# Maturing a minibinder against a YraN family protein, variant by variant

The target is a YraN family protein from bacteria.

Target sequence: MNRTQKGKLIEKKAQDIIAQEGYWIEKARCAKYQAQDLFGCWDLVAVGKKEILFIQVSSERFSSRSRSDQERMFAFPRPPHTSKEYWRWNEKSNKFEITTI

Starting minibinder sequence: NLSEAALKKVSPPAREVLIKIYREGMSKVSPVLKDLDDLSDDERKEKLKIVGEQKQAANDAVDKYKLSDDDKAKVKKILRHKFLEDIQKIY

All structures described here, and every gain, loss or tie, are computational estimates, not measurements.

1. The first variant adds three mutations to the starting design: A73E and K89E in helix 4, and Y91Q in the loop at the C-terminal end. Together they are predicted to strengthen binding, so this triple mutant becomes the current lead. Ala73 and Lys89 have no steady contact with the target beforehand. Glu73 comes only briefly near target His81 and Thr82, but Glu89 forms a salt bridge with target Lys95. Tyr91 gives up a hydrogen bond to Asp16 and its packing on Asp16 and Ile17, and Gln91 touches that area only fleetingly. A likely reason for the gain is charge: at position 89, a residue that would repel Lys95 gives way to one that attracts it. The three mutations are not separated, so this remains an inference.

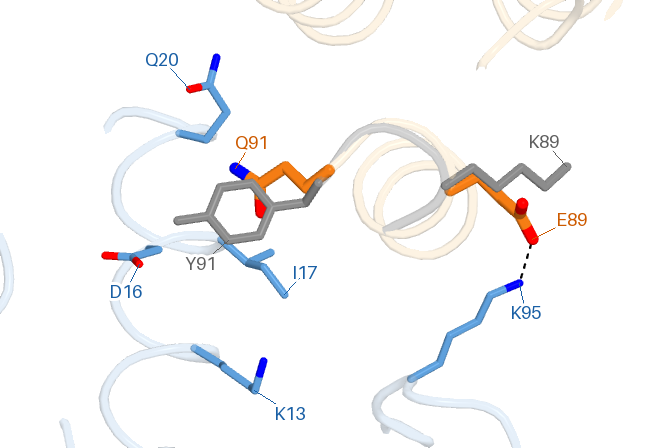
Close-up of Y91Q and K89E, with the old side chains in gray, the new ones in orange and target residues, including Asp16, Ile17 and Lys95, in blue. Here and below, any dashes link polar atoms that lie close in one sampled model; only those that persist from model to model count as bonds in the text.

2. The next variant tests K77L and Q88E, both in helix 4. It strongly underperforms the current lead in silico, and neither mutation is kept. In the lead, Lys77 sits near target Arg78, a residue of like charge, while Gln88 packs on Ile17, Lys95 and Phe96 and its side chain hydrogen-bonds to the backbone of Phe96. The variant's predicted placement on the target is not reliable, so no new contacts can be read. Removing a like charge and adding an acid near Lys95 both look reasonable on paper, and the contacts do not show which change does the harm.

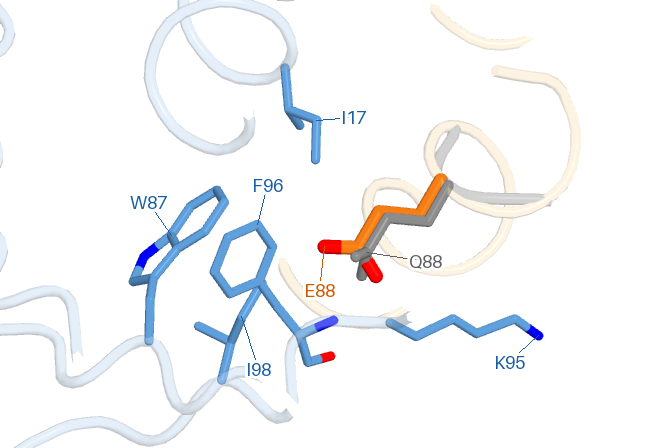
Close-up of Q88E, with the variant laid onto the earlier design's pose, near target Ile17, Lys95 and Phe96.

3. Three helix 4 mutations come together here: R80H, H81M and Q88D. The variant is expected to hurt binding badly, and the current lead stays in place. Arg80 forms salt bridges with target Glu21 and Glu85, binder His81 packs on Ile98 and Thr99, and Gln88 holds the Phe96 backbone. None of these contacts can be confirmed in the variant, whose modelled position is uncertain. Histidine is a weaker base than arginine and carries less positive charge near neutral pH, which may leave the two target glutamates poorly matched. With three changes at once, that is only one possible contribution.

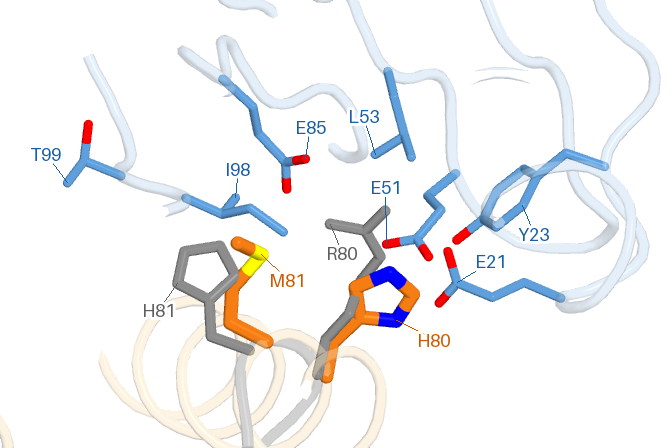
Close-up of R80H and H81M, with the variant laid onto the earlier design's pose, near target Glu21, Glu85, Ile98 and Thr99.

4. This variant combines L48V in helix 3, Q88E in helix 4 and Q91F in the C-terminal loop. It is predicted to weaken binding by a large margin, and the lead is unchanged. Leu48 packs on target Gln20, Gln88 bonds to the Phe96 backbone, and Gln91 makes only passing contact with Asp16, Ile17 and Gln20. The model does not place the new side chains dependably. Valine is smaller than leucine and may cover Gln20 less well, but the trial cannot separate that effect from those of the other two mutations.

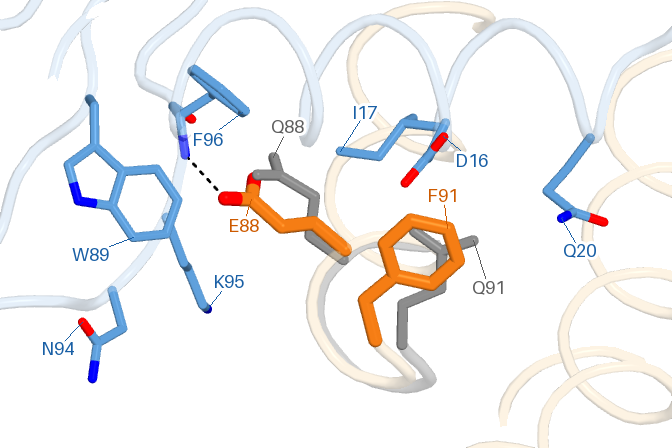
Close-up of Q88E and Q91F near target Asp16, Ile17, Lys95 and Phe96.

5. Q56S in helix 3 is now joined by R80D and I87F in helix 4. The combination is predicted to diminish binding severely, and it is set aside. Gln56 lightly touches target Lys50, Ile87 lightly touches Ile17 and Glu21, and Arg80 has its salt bridges to Glu21 and Glu85. The variant gives no trustworthy docked arrangement. The most plausible problem is R80D, which would set a negative charge against two target glutamates, although the other mutations may also contribute.

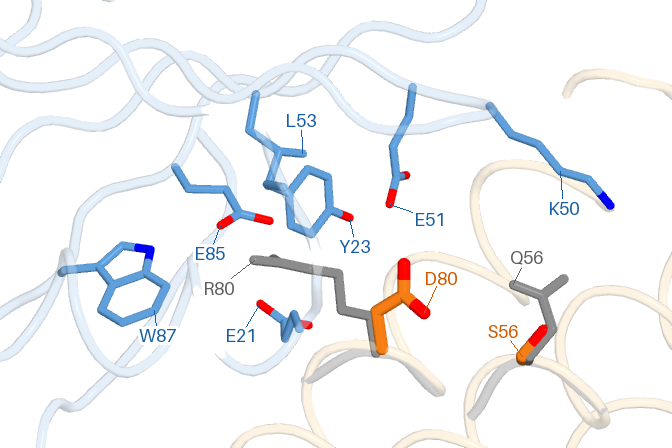
Close-up of R80D and Q56S, with the variant laid onto the earlier design's pose, near target Glu21, Lys50 and Glu85.

6. A single mutation follows, K55Q in helix 3. It is expected to be neutral, performing about as well as the current lead, and it is not adopted. Lys55 packs on target Glu21 and forms a salt bridge with it. Gln55 replaces these contacts with a hydrogen bond to the same glutamate, while Arg80 of the binder gains packing on Glu21. One polar interaction stands in for another, which fits the lack of a clear change.

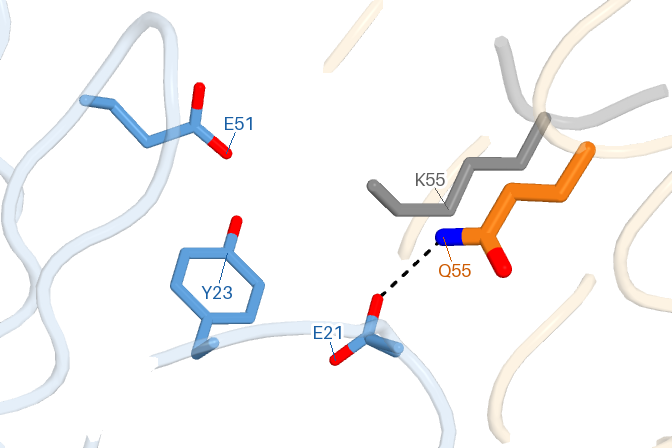
Close-up of K55Q near target Glu21, Tyr23 and Glu51.

7. Another single mutation, R80L, replaces the helix 4 arginine with a leucine. It is predicted to weaken binding greatly, so Arg80 remains in the lead. This arginine pairs with target Glu21 and Glu85, and with leucine the prediction no longer settles on a convincing pose. Because nothing else changes, the loss can be assigned to this position. Leucine is similarly greasy along its length but has no charge, so it probably leaves both glutamates without a partner.

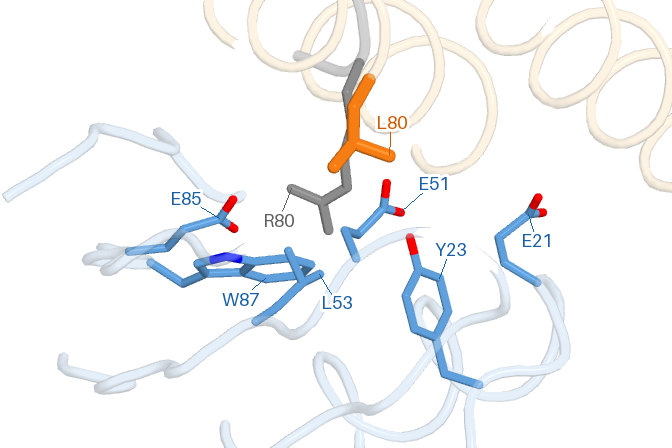
Close-up of R80L near target Glu21, Tyr23 and Glu85.

8. K55R in helix 3 is combined with R80I and Q88H in helix 4. This variant falls far behind the current lead in silico and is dropped. Lys55 has a salt bridge to target Glu21, Arg80 bridges Glu21 and Glu85, and Gln88 contacts Ile17, Lys95 and Phe96. After the changes, none of these interactions can be traced in a reliable model. K55R keeps the positive charge, whereas R80I removes one, so the second is the likelier source of trouble. The effect of Q88H cannot be judged from this trial.

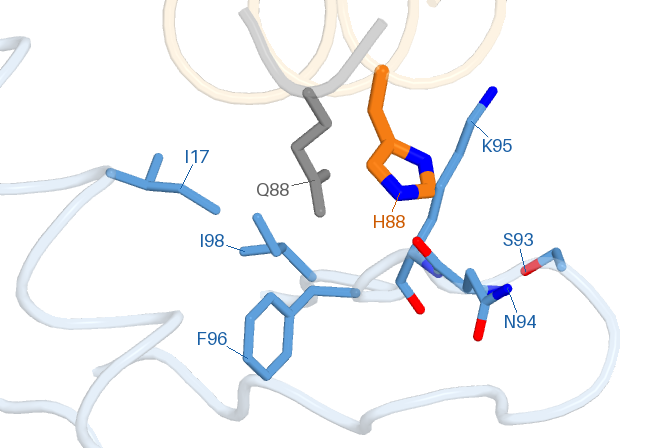
Close-up of Q88H, with the variant laid onto the earlier design's pose, near target Ile17, Lys95 and Phe96.

9. The next pair is L48Q in helix 3 and Q91V in the C-terminal loop. It is expected to hurt binding, though less drastically than the variants that change Arg80, and the lead does not move. Leu48 packs on target Gln20, and Gln91 only grazes Asp16, Ile17 and Gln20. Neither new side chain has a dependable modelled position. L48Q swaps a nonpolar side chain for a polar one and may cost some packing, but Q91V changes at the same time, so the cause stays open.

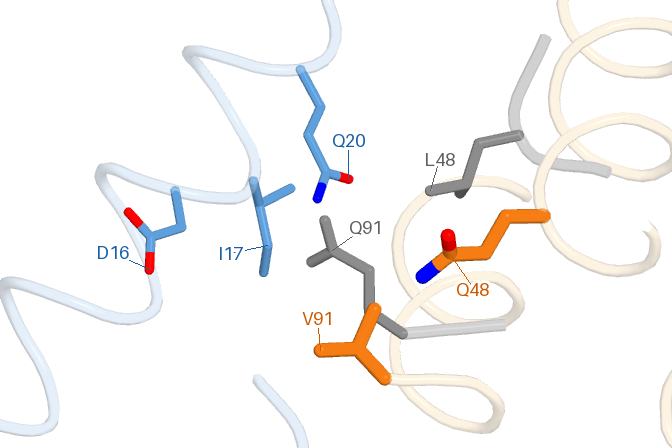
Close-up of Q91V and L48Q near target Asp16, Ile17 and Gln20.

10. Here G52V in helix 3 is paired with K76G in helix 4. The pair is predicted to boost binding by a large margin and becomes the current lead. Gly52 makes no steady contact beforehand, whereas Val52 packs on target Gln20. Position 76 has no steady target contact before or after. Elsewhere, Asn59 gains packing on Lys50 and hydrogen bonds to it from both its backbone and its side chain, while Leu84 loses its packing on Ile98. Valine offers a nonpolar surface that glycine lacks, which may explain part of the gain, but K76G is not tested separately.

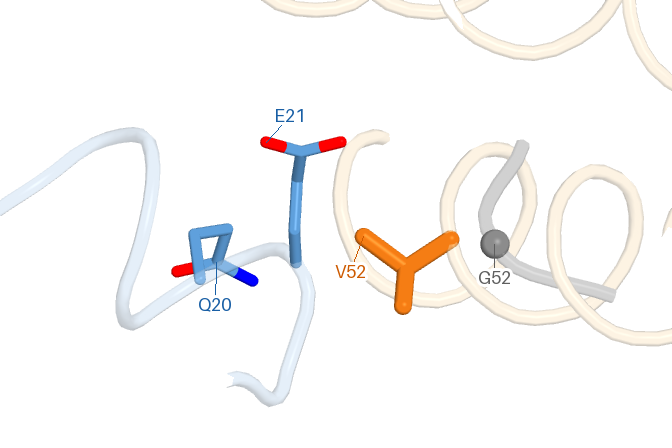
Close-up of G52V near target Gln20 and Glu21.

11. R80I is now tried alone in the new lead. It strongly underperforms in silico, and Arg80 is retained. In this background the arginine has salt bridges with target Glu21 and Glu85 and also a hydrogen bond to Tyr23. Isoleucine leaves the model without a credible binding arrangement. As with R80L, an uncharged side chain cannot answer the two acids, and here too the single change ties the loss to position 80.

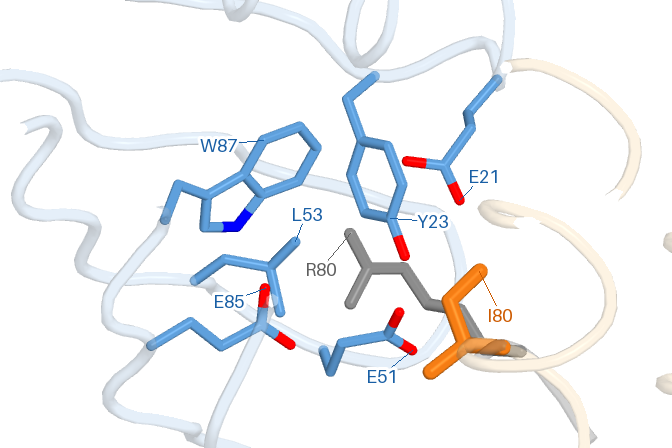
Close-up of R80I, with the variant laid onto the earlier design's pose, near target Glu21, Tyr23 and Glu85.

12. Q88W, also a single mutation, puts a large aromatic side chain in helix 4. It is predicted to diminish binding sharply, and the lead keeps Gln88. The glutamine packs on target Ile17, Lys95 and Phe96, and its side chain hydrogen-bonds to the Phe96 backbone. With tryptophan, the predicted pose is too uncertain to interpret. Tryptophan is much bulkier and lacks glutamine's amide group, so it probably cannot occupy the same place while keeping that bond.

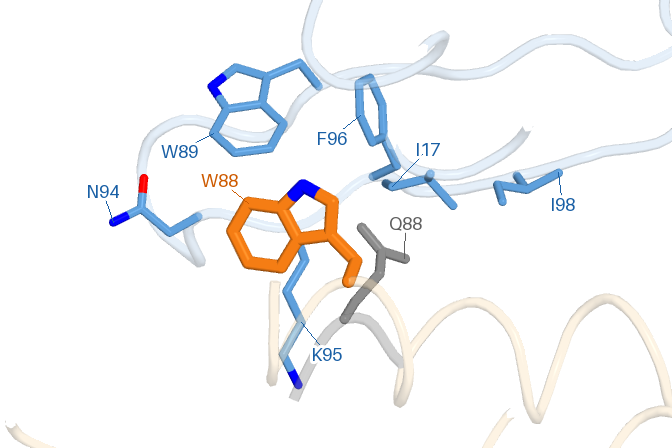
Close-up of Q88W near target Ile17, Lys95 and Phe96.

13. K55Q returns, this time in the lead that carries Val52 and Gly76. It outperforms that lead in silico and is carried forward. Lys55 here packs on target Glu21 without a salt bridge, and Gln55 keeps the packing while adding a hydrogen bond. Lys77 also gains a hydrogen bond to Ser83, and Leu84 again packs on Ile98. In exchange, Asn59 loses its side-chain bond to Lys50 and its packing there. In the earlier test glutamine replaced a salt bridge; here there is none to lose, which may be why the same mutation now helps.

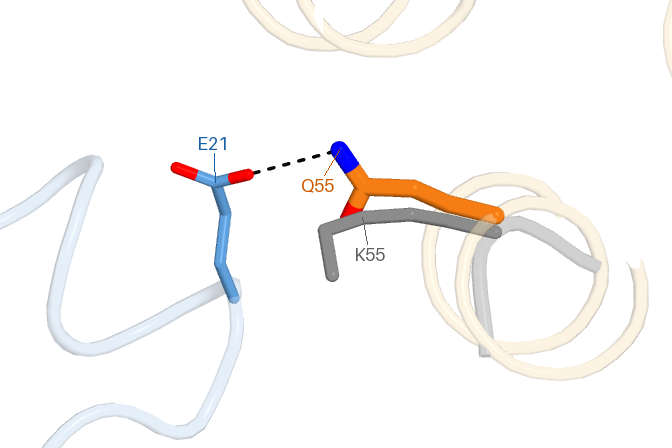
Close-up of K55Q near target Glu21.

14. H81N and L84A, both in helix 4, are introduced together. The variant is expected to hurt binding severely, and the lead stands. Binder His81 hydrogen-bonds to target Glu85, and Leu84 packs on Glu21, Trp87 and Ile98. In the variant the binder sits differently on the target: Asn81 comes only briefly near Ser83 and Thr100, and Ala84 packs on Thr100. Alanine has much less nonpolar surface than leucine and may not hold the original position, though H81N could share the blame.

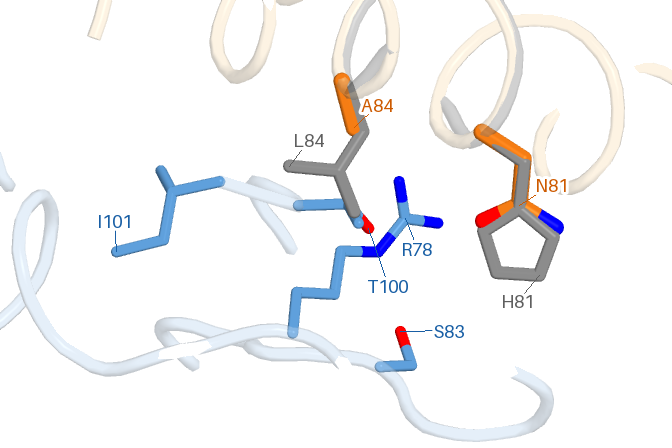
Close-up of L84A and H81N, with the old binder laid onto the new pose, near target Ser83 and Thr100.

15. The next variant joins Q55K, which restores the original lysine, to N59D, also in helix 3. Binding is predicted to weaken greatly, and neither mutation is kept. Gln55's hydrogen bond and packing on target Glu21 shrink to light contact by Lys55 with Glu21 and Tyr23. Position 59 keeps its backbone hydrogen bond to Lys50. Gln56 loses its bond to the Glu21 backbone, and Leu84 its packing on Ile98. Restoring Lys55 alone would only recreate the previous lead, which trails by less, so N59D probably adds to the harm. The contacts do not show how.

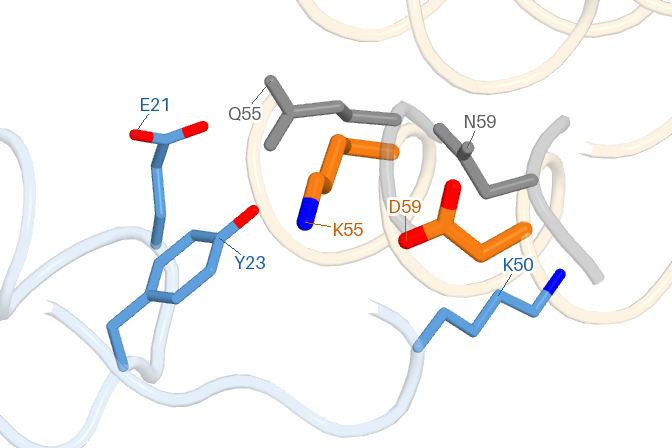
Close-up of Q55K and N59D near target Glu21, Tyr23 and Lys50.

16. L48R in helix 3 is paired with R80D in helix 4. This variant is predicted to weaken binding strongly, and the lead is unchanged. Leu48 packs on target Gln20, and Arg80 engages Glu21, Glu85 and Tyr23. The binder now adopts a different pose, in which Arg48 forms a salt bridge with Glu71 and packs on Phe74, while Asp80 forms a salt bridge with Arg61 and a hydrogen bond to Ser63. Asp80 would be repelled by the original glutamates, which may favor the move, but L48R could also drive it.

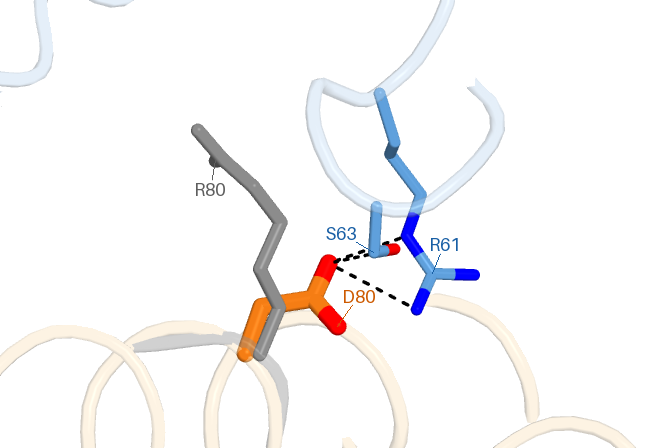
Close-up of R80D, with the old binder laid onto the new pose, near target Arg61 and Ser63.

The overall best design is the variant 13 lead, which carries G52V, K55Q, A73E, K76G, K89E and Y91Q. It is predicted to bind far more strongly than the starting design, with a confident modelled interface.

Final minibinder sequence: NLSEAALKKVSPPAREVLIKIYREGMSKVSPVLKDLDDLSDDERKEKLKIVVEQQQAANDAVDKYKLSDDDKEKVGKILRHKFLEDIQEIQ

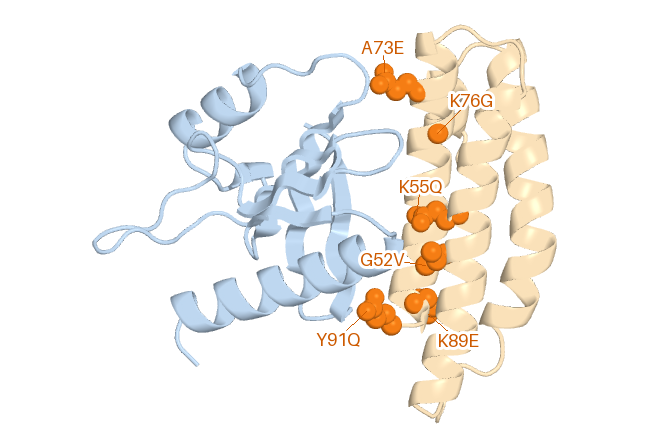
The whole final complex, with the target in pale blue, the binder in pale orange and the side chains that differ from the start shown as orange spheres.

What this target appears to want is a binder that matches its charges and keeps a few precise contacts. The predictions favor arginine at position 80, facing target Glu21 and Glu85: leucine and isoleucine each fail alone, and histidine and aspartate fail in combinations. Lysine is untested there. They also favor glutamine at 88, beside Ile17, Lys95 and Phe96. Tryptophan fails alone, while glutamate, aspartate and histidine appear only in losing combinations.

Around target Gln20, Leu48 and Val52 supply nonpolar packing. Every replacement of Leu48 loses, but always alongside another mutation, and the benefit of Val52 is not separated from that of K76G. Leu84 likewise seems worth keeping against Glu21, Trp87 and Ile98, with the same caution about its partner mutation. At 55, a polar side chain that reaches Glu21 suits the site, and glutamine is favored over lysine once Val52 and Gly76 are present.

Near target Lys95, an acid at 89 is a sensible match, and Asp63 plays a similar part against Lys50. Charge matching has limits, however: acids at 88 and 59 do not help in the combinations tested, despite nearby lysines. The predictions therefore favor leaving Arg80 and Gln88 alone, avoiding acids opposite Glu21 and Glu85, and looking for gains at positions that start without steady contacts, as 52 and 89 do.